A minibinder against a Bacillota FMN-binding protein

The target was a pyridoxamine 5'-phosphate oxidase-related FMN-binding protein from Bacillota: MGKLTAEMKEFIEDVKLCVAATADSNGMPNASFKGTIQVLDDENLVFADIFSAKTRKNLQENNKICIVVADHKKMVGYQFKGEAELLDQGELYDKVCSAVEGLNLNLPKPTYVVKIKVTEIYPAPAAS

The starting design was a helical minibinder of 85 residues: GVSMASIFEVFKKLPKKAAQLLAILMPDNADEAYAEAARILGEPGFTAENFLRQVKNAKSDEEAMRIMQEALRKFQEARERARRQ

Backbone model:
């Protein structure tokens, strides 16, 4: 039941920053910030990975991923859990590369993109 | 290494585009990535710690962006040199 609501999609696109949590085949976790998280459709998220190595290595061994998108000023957020697919060519890869270029940050071309099929969603409690 | 608390404090001060770029320039292997680029470029002072310090101490958003763009340029140059072997 990993369908994104309109509210979730708007939140993700507004924040654009997330933490990606992955683990190797032994279960050792890694967490890192990703700056290009985007909504692909009602069930999928995508991000580009430009310089990271541990995220890539983990996802090659273990495709489970948790994406935390949070607005730390408002203390609201979501966990999006699912399964990752790594892409380095094709229509989606090209689309994400174009979106990254459109940020006008002079970023190099991503070495790959991560497509995440969302299977579980947990809203974070609002903090006051 | 670079402390998590230090990175979080820098993220809090930045506008959205700059925070996105900071996330890209502080990958999960930042110390190793900067060390490799520094070795290829012959620039031992190019470290994740020095980069983060410069961004934290920037006097304006424009200066922070220049510091980030220079770091991107160095990573790209290192990547190009590695490919020309």
């Amino acid at each position: 039941m990993g369908k994104l609501t309109a509210e979730m999609k708007e939140f993700i696109e507004d924040v654009k920053l997330c933490v990606a949590a992955t683990a190797d085949s032994n279960g050792m976790p890694n967490a890192s910030f990703k700056g290009t998280i985007q909504v692909l459709d009602d069930e999928n998220l995508v991000f580009a990975d430009i310089f990271s190595a541990k995220t890539r290595k983990n996802l090659q061994e273990n495709n489970k991923i948790c994406i935390v998108v949070a607005d730390h000023k408002k203390m609201v957020g979501y966990q999006f859990k699912g399964e990752a697919e790594l892409l380095d060519q094709g229509e989606l890869y090209d689309k994400v590369c174009s979106a990254v270029e459109g940020l006008n940050l002079n970023l190099p071309k991503p070495t790959y993109v991560v497509k995440i099929k969302v299977t579980e969603i947990y809203p974070a409690p609002a903090a006051s | 290494g670079v402390s998590m608390a230090s990175i979080f404090e820098v993220f809090k001060k930045l506008p959205k585009k700059a925070a996105q770029l900071l996330a890209i320039l502080m990958p999960d292997n930042a110390d190793e990535a900067y060390a490799e680029a520094a070795r290829i470029l012959g620039e031992p002072g190019f470290t994740a710690e020095n980069f983060l310090r410069q961004v934290k101490n920037a006097k304006s958003d424009e200066e922070a962006m220049r510091i980030m763009q220079e770091a991107l340029r160095k990573f790209q140059e290192a990547r190009e040199r590695a490919r020309r072997q």

The site had two hydrophobic patches, one around target L17 and F33 and the other around I50, F51, L105 and L107. Binder helix 1 lay against the first, helix 5 against the second, and helix 2 reached both. In the loop after helix 2, binder D28 hydrogen-bonded to a polar cluster that included target N30, S52 and T55.

All structures and binding effects described here were predicted by computer, and none was measured. Each step was made on the best design so far, called the baseline, and compared with it.

The first step was F11Q, in helix 1, and with it binding was expected to increase greatly. The phenylalanine had rested on target L17 and F33, whereas the glutamine touched only F33. Binder A23 lost its contact with target K34, but binder M4, two turns from the substitution, now reached target V19, A31 and S32. Removing the ring may have let helix 1 settle so that the methionine fitted more fully. This variant became the baseline.

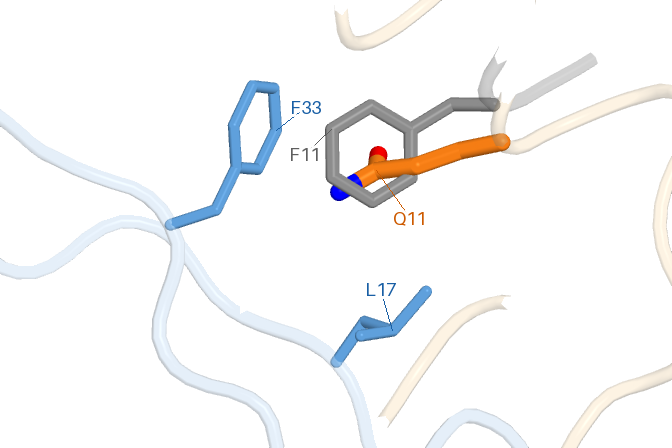
F11Q beside target L17 and F33, with the old side chain in gray, the new one in orange and target residues in blue. Only one of the repeated predictions is pictured each time, with dashes for its possible hydrogen bonds; a bond that most other predictions lack is treated as absent in the text.

Versus that baseline, M4Y was predicted to bind far worse. Of the methionine's partners on the target, V19, A31, S32 and F33, the tyrosine kept only F33. A rigid ring probably could not follow these strands as a flexible chain did. Elsewhere, binder K17 lost a hydrogen bond to the target backbone and R79 gained one.

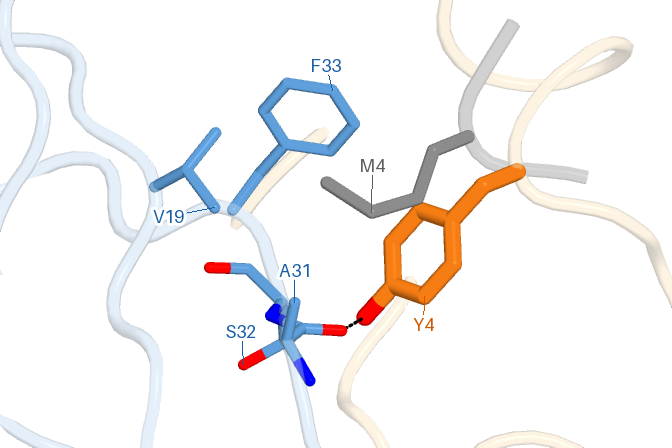
M4Y with target V19, A31, S32 and F33.

The next step evaluated M4A, and the modelled binding was much weaker. Alanine made no lasting contact with the target, presumably because a methyl group was too short to reach the strands. Binder Q11 picked up target L17, but this did not make up for the loss.

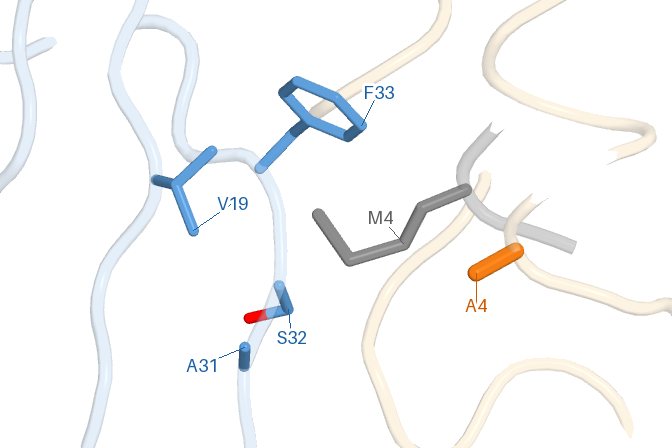
M4A with target V19, A31, S32 and F33.

A23Y, in helix 2, was expected to weaken the complex severely. The alanine had sat against target F33, and with tyrosine there the binder could not be placed reliably on the target. No new contacts could be read, although a large ring in a space suited to a methyl group was a plausible cause.

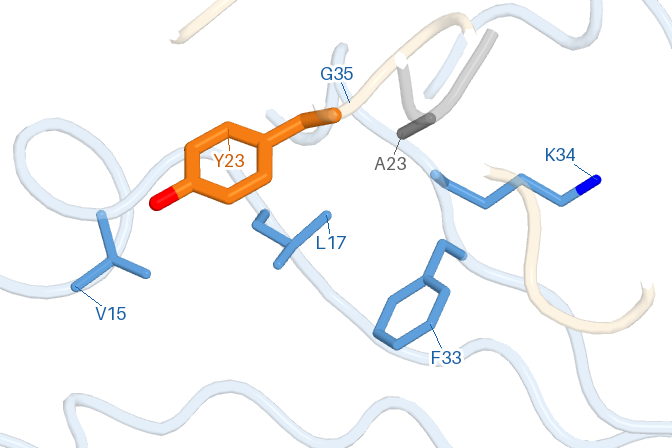
A23Y with target V15, L17, F33, K34 and G35.

The M4V mutant looked like a setback in the predictions. Valine held on to target F33 but lost V19, A31 and S32. Hydrophobic character alone seemed insufficient here, since the short, branched side chain lacked the reach of methionine. The baseline kept M4.

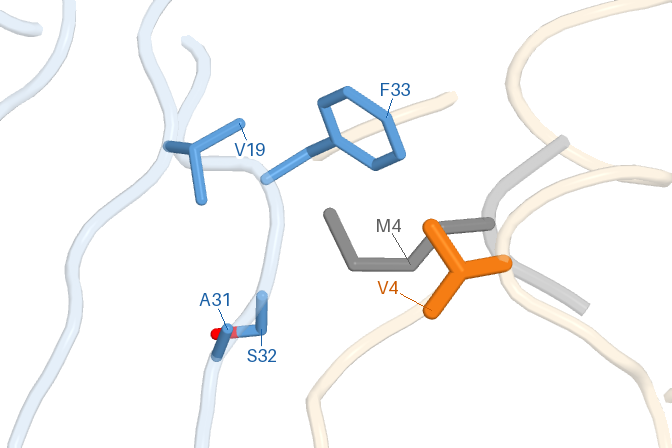
M4V with target V19, A31, S32 and F33.

Once Q11Y was introduced, binding was expected to fall sharply. The tyrosine lay on target L17 and F33, as the original phenylalanine had, and binder A23 regained target K34. Binder M4 again withdrew from target V19, A31 and S32. This reversal of the first step supported the idea that a ring at position 11 interfered with the seating of M4.

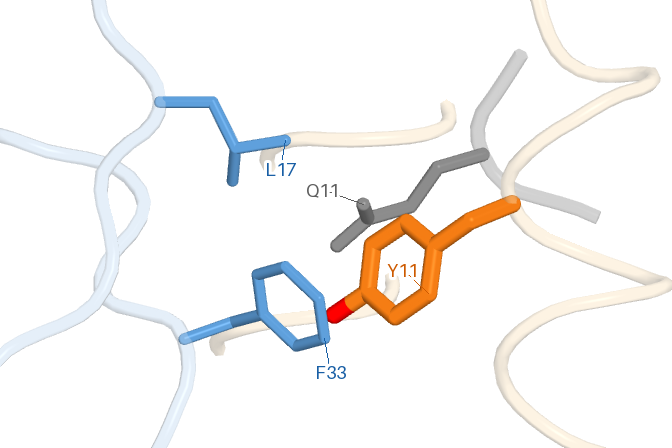
Q11Y with target L17 and F33.

Against the baseline, F75L in helix 5 was predicted to bind better. Both side chains leaned on target F51, so the contacts did not explain the gain, though the smaller leucine may have fitted more easily against that ring. F75L joined F11Q in the baseline.

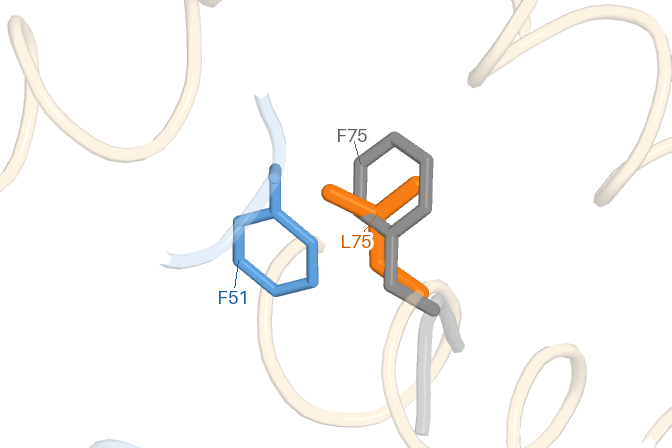
F75L with target F51.

Q20G+L72P was evaluated next, and its computed binding was far weaker. In helix 2, Q20 had lain against target K16 and G35 and hydrogen-bonded to the G35 backbone, whereas glycine only grazed G35. In helix 5, proline kept the leucine's contacts with target N106 and L107 but lost F51, and nearby binder Q69 lost its hydrogen bond to the target L105 backbone. Glycine and proline both tend to destabilize helices, so either could have contributed.

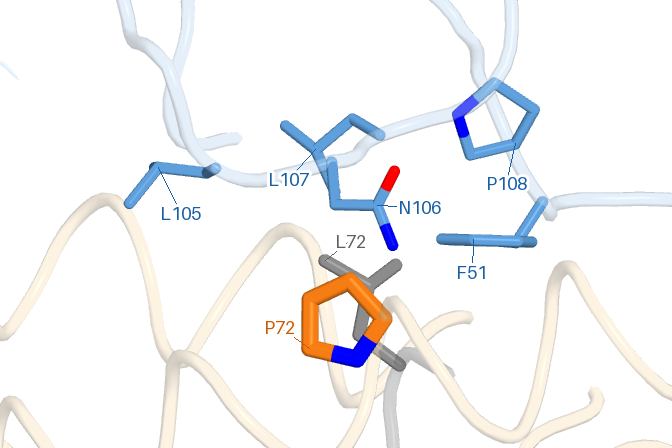
L72P with target F51, L105, N106, L107 and P108.

K16H, in binder helix 2, was expected to weaken the complex. The lysine had formed a salt bridge with target D14, hydrogen-bonded to its backbone and touched the target's own K16. Histidine bonded to the backbones of D14 and V15 and rested against V15, but made no salt bridge. A shorter, mostly neutral side chain appeared to be a poor replacement for a positive charge facing an aspartate.

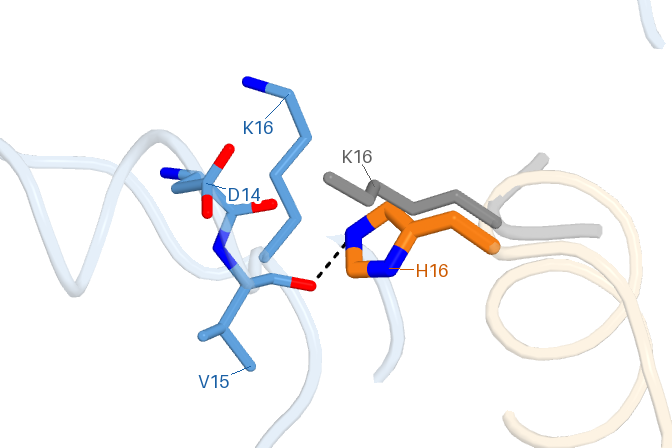
Binder K16H with target D14, V15 and K16.

The Q20H mutant looked, as modelled, like a large move backward. Histidine preserved the glutamine's contacts and added a hydrogen bond to the backbone of target K16, so its own contacts did not account for the result. Among the changes farther away, binder Q11 moved from target F33 to L17, and binder R79 lost its bond to the target I50 backbone. The ring may have been accommodated at the expense of the wider fit.

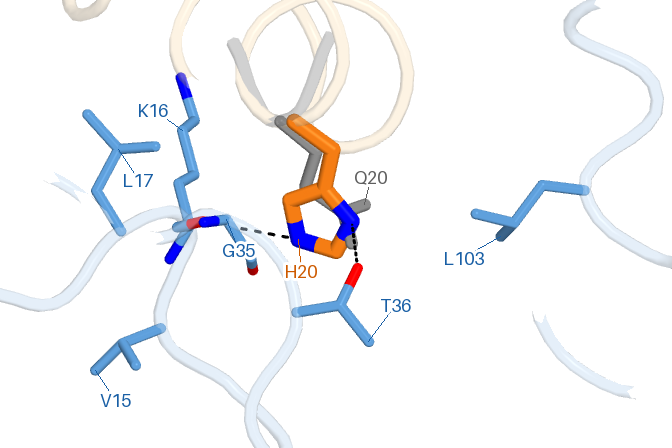
Q20H with target V15, K16, L17, G35, T36 and L103.

With M4Y+K12Q, both in helix 1, binding was expected to decrease. This time the tyrosine touched target A31, S32 and F33 and hydrogen-bonded to the A31 backbone, but it still missed V19. Glutamine at position 12 gave up the lysine's contact with target H72. The penalty was milder than for M4Y alone, but the baseline had changed in between, so the difference could not be assigned to K12Q.

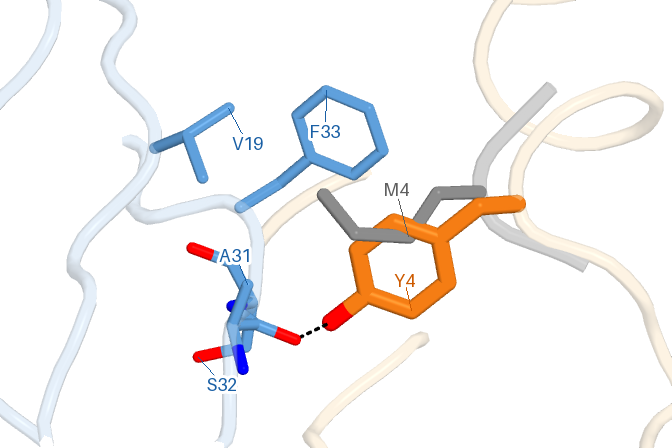
M4Y, from M4Y+K12Q, with target V19, A31, S32 and F33.

Compared with the baseline, Q11W+I24M was predicted to bind much worse. Tryptophan left target F33 for K16, L17 and H72, and binder M4 lost target V19, A31 and S32, as it had with the other rings at position 11. In helix 2, methionine at position 24 kept target L107 but exchanged the isoleucine's I50 and F51 for T36. Both hydrophobic patches were disturbed, and the share of each substitution remained unknown.

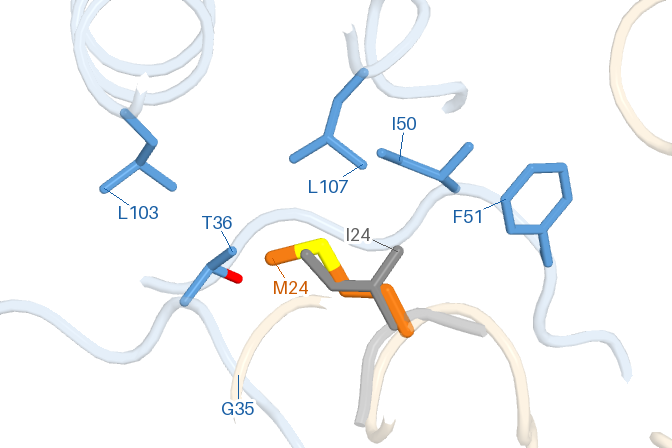
I24M with target G35, T36, I50, F51, L103 and L107.

Evaluation of Q11M+A18G gave weaker predicted binding. Methionine at position 11 touched target L17 as well as F33, while position 18, in helix 2, had no persistent target contact before or after. The contacts offered no clear explanation. Glycine may have loosened the helix, or methionine may have suited its position less well than glutamine.

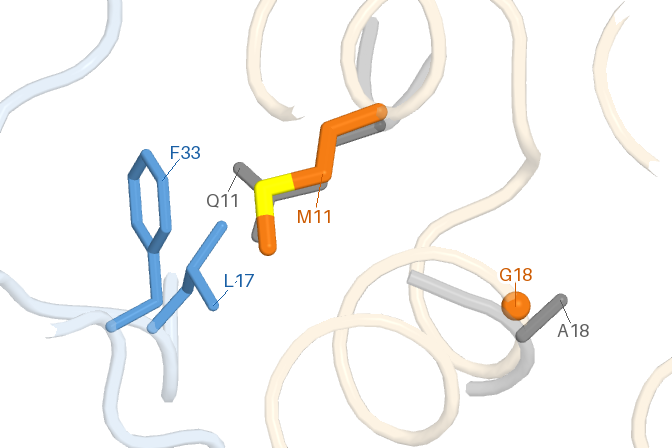
Q11M+A18G with target L17 and F33.

L25F+D28S was expected to weaken the complex greatly, and no dependable binding arrangement emerged for it. L25, in helix 2, had only brushed target F51. Binder D28 had formed a salt bridge with target K34 and hydrogen bonds to N30, T55 and the backbone of A53 through T55. A short, neutral serine was unlikely to sustain that network, although crowding by the new phenylalanine could also have been responsible.

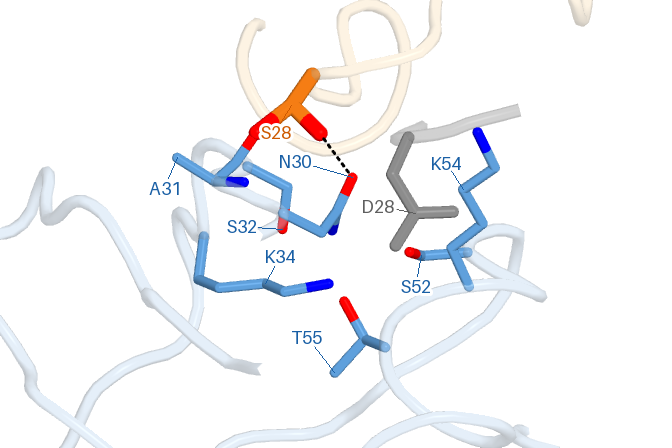
D28S with target N30, A31, S32, K34, S52, K54 and T55.

The A33L+Q76V mutant looked like an improvement in the predictions. In helix 3, leucine reached target F51, where alanine had made no stable contact. In helix 5, valine lay on target P108 as glutamine had, offering a wholly nonpolar side chain to the proline ring. Binder D28 also gained a contact with target S32 and a hydrogen bond to S52. Better coverage of the hydrophobic surface was a likely reason, though neither substitution was tested alone. Both entered the baseline.

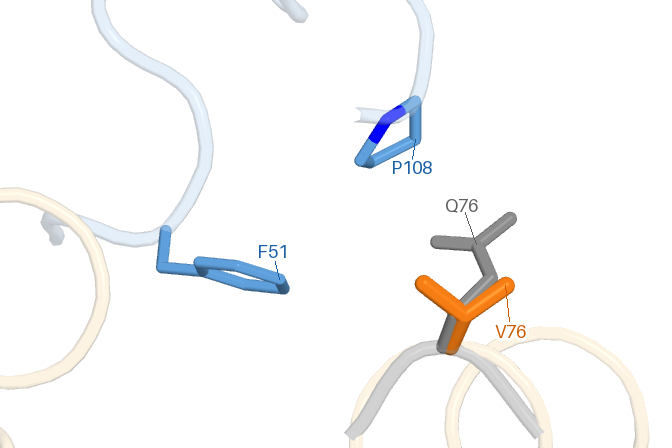
Q76V with target F51 and P108.

Once Q11A was made on this baseline, binding was expected to decline. Alanine lost the glutamine's contact with target F33 and found no other partner. Position 11 thus seemed to need some reach as well as freedom from aromatic bulk, and Q11 was retained.

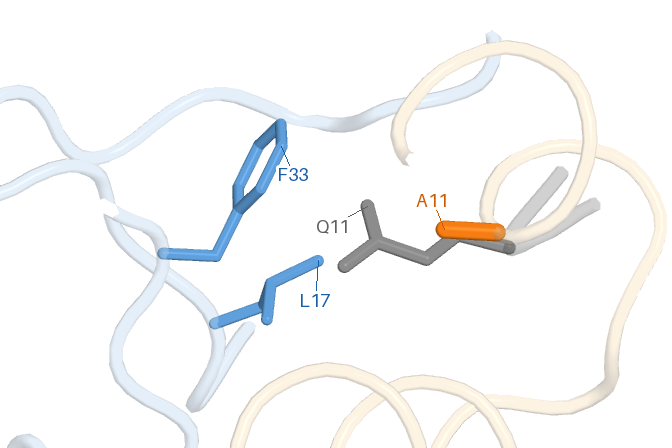
Q11A with target L17 and F33.

The best design overall was F11Q+A33L+F75L+Q76V, which had a confidently modelled interface and was predicted to bind far better than the start: GVSMASIFEVQKKLPKKAAQLLAILMPDNADELYAEAARILGEPGFTAENFLRQVKNAKSDEEAMRIMQEALRKLVEARERARRQ

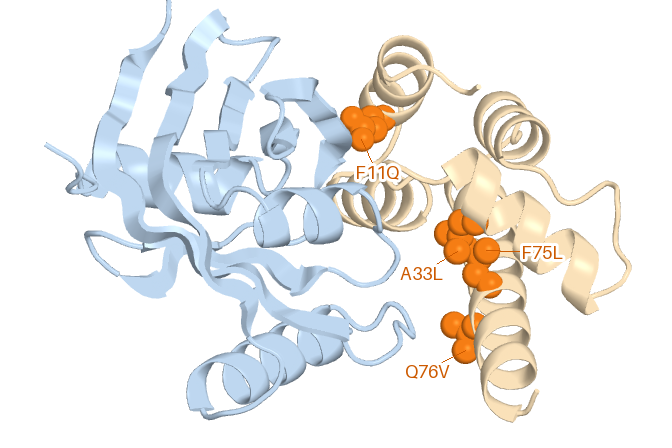
The final complex, with the target in pale blue, the binder in pale orange and the side chains that differ from the start as orange spheres.

Taken together, the predictions favored a binder that covered both hydrophobic patches without crowding them. Around target F33, they preferred a long, flexible methionine at binder position 4, glutamine at 11 and a small alanine at 23. Around target F51, L107 and P108, the best design used aliphatic side chains at binder I24, L33, L72, L75 and V76, although only position 75 was varied alone. The favored polar anchors were binder K16 opposite target D14, binder Q20 on the target G35 backbone and, judging mainly from its contacts, binder D28 against target N30 and S52 through T55.

The predictions argued against aromatic rings at binder positions 4, 11 and 23, short side chains at 4 and 11, and histidine at 16 or 20. Less certainly, since they appeared only in paired substitutions, glycine and proline in the helices were also best avoided. Extra contacts at one position were not enough, and the preferred side chains were those that left the rest of the interface, especially M4, well seated.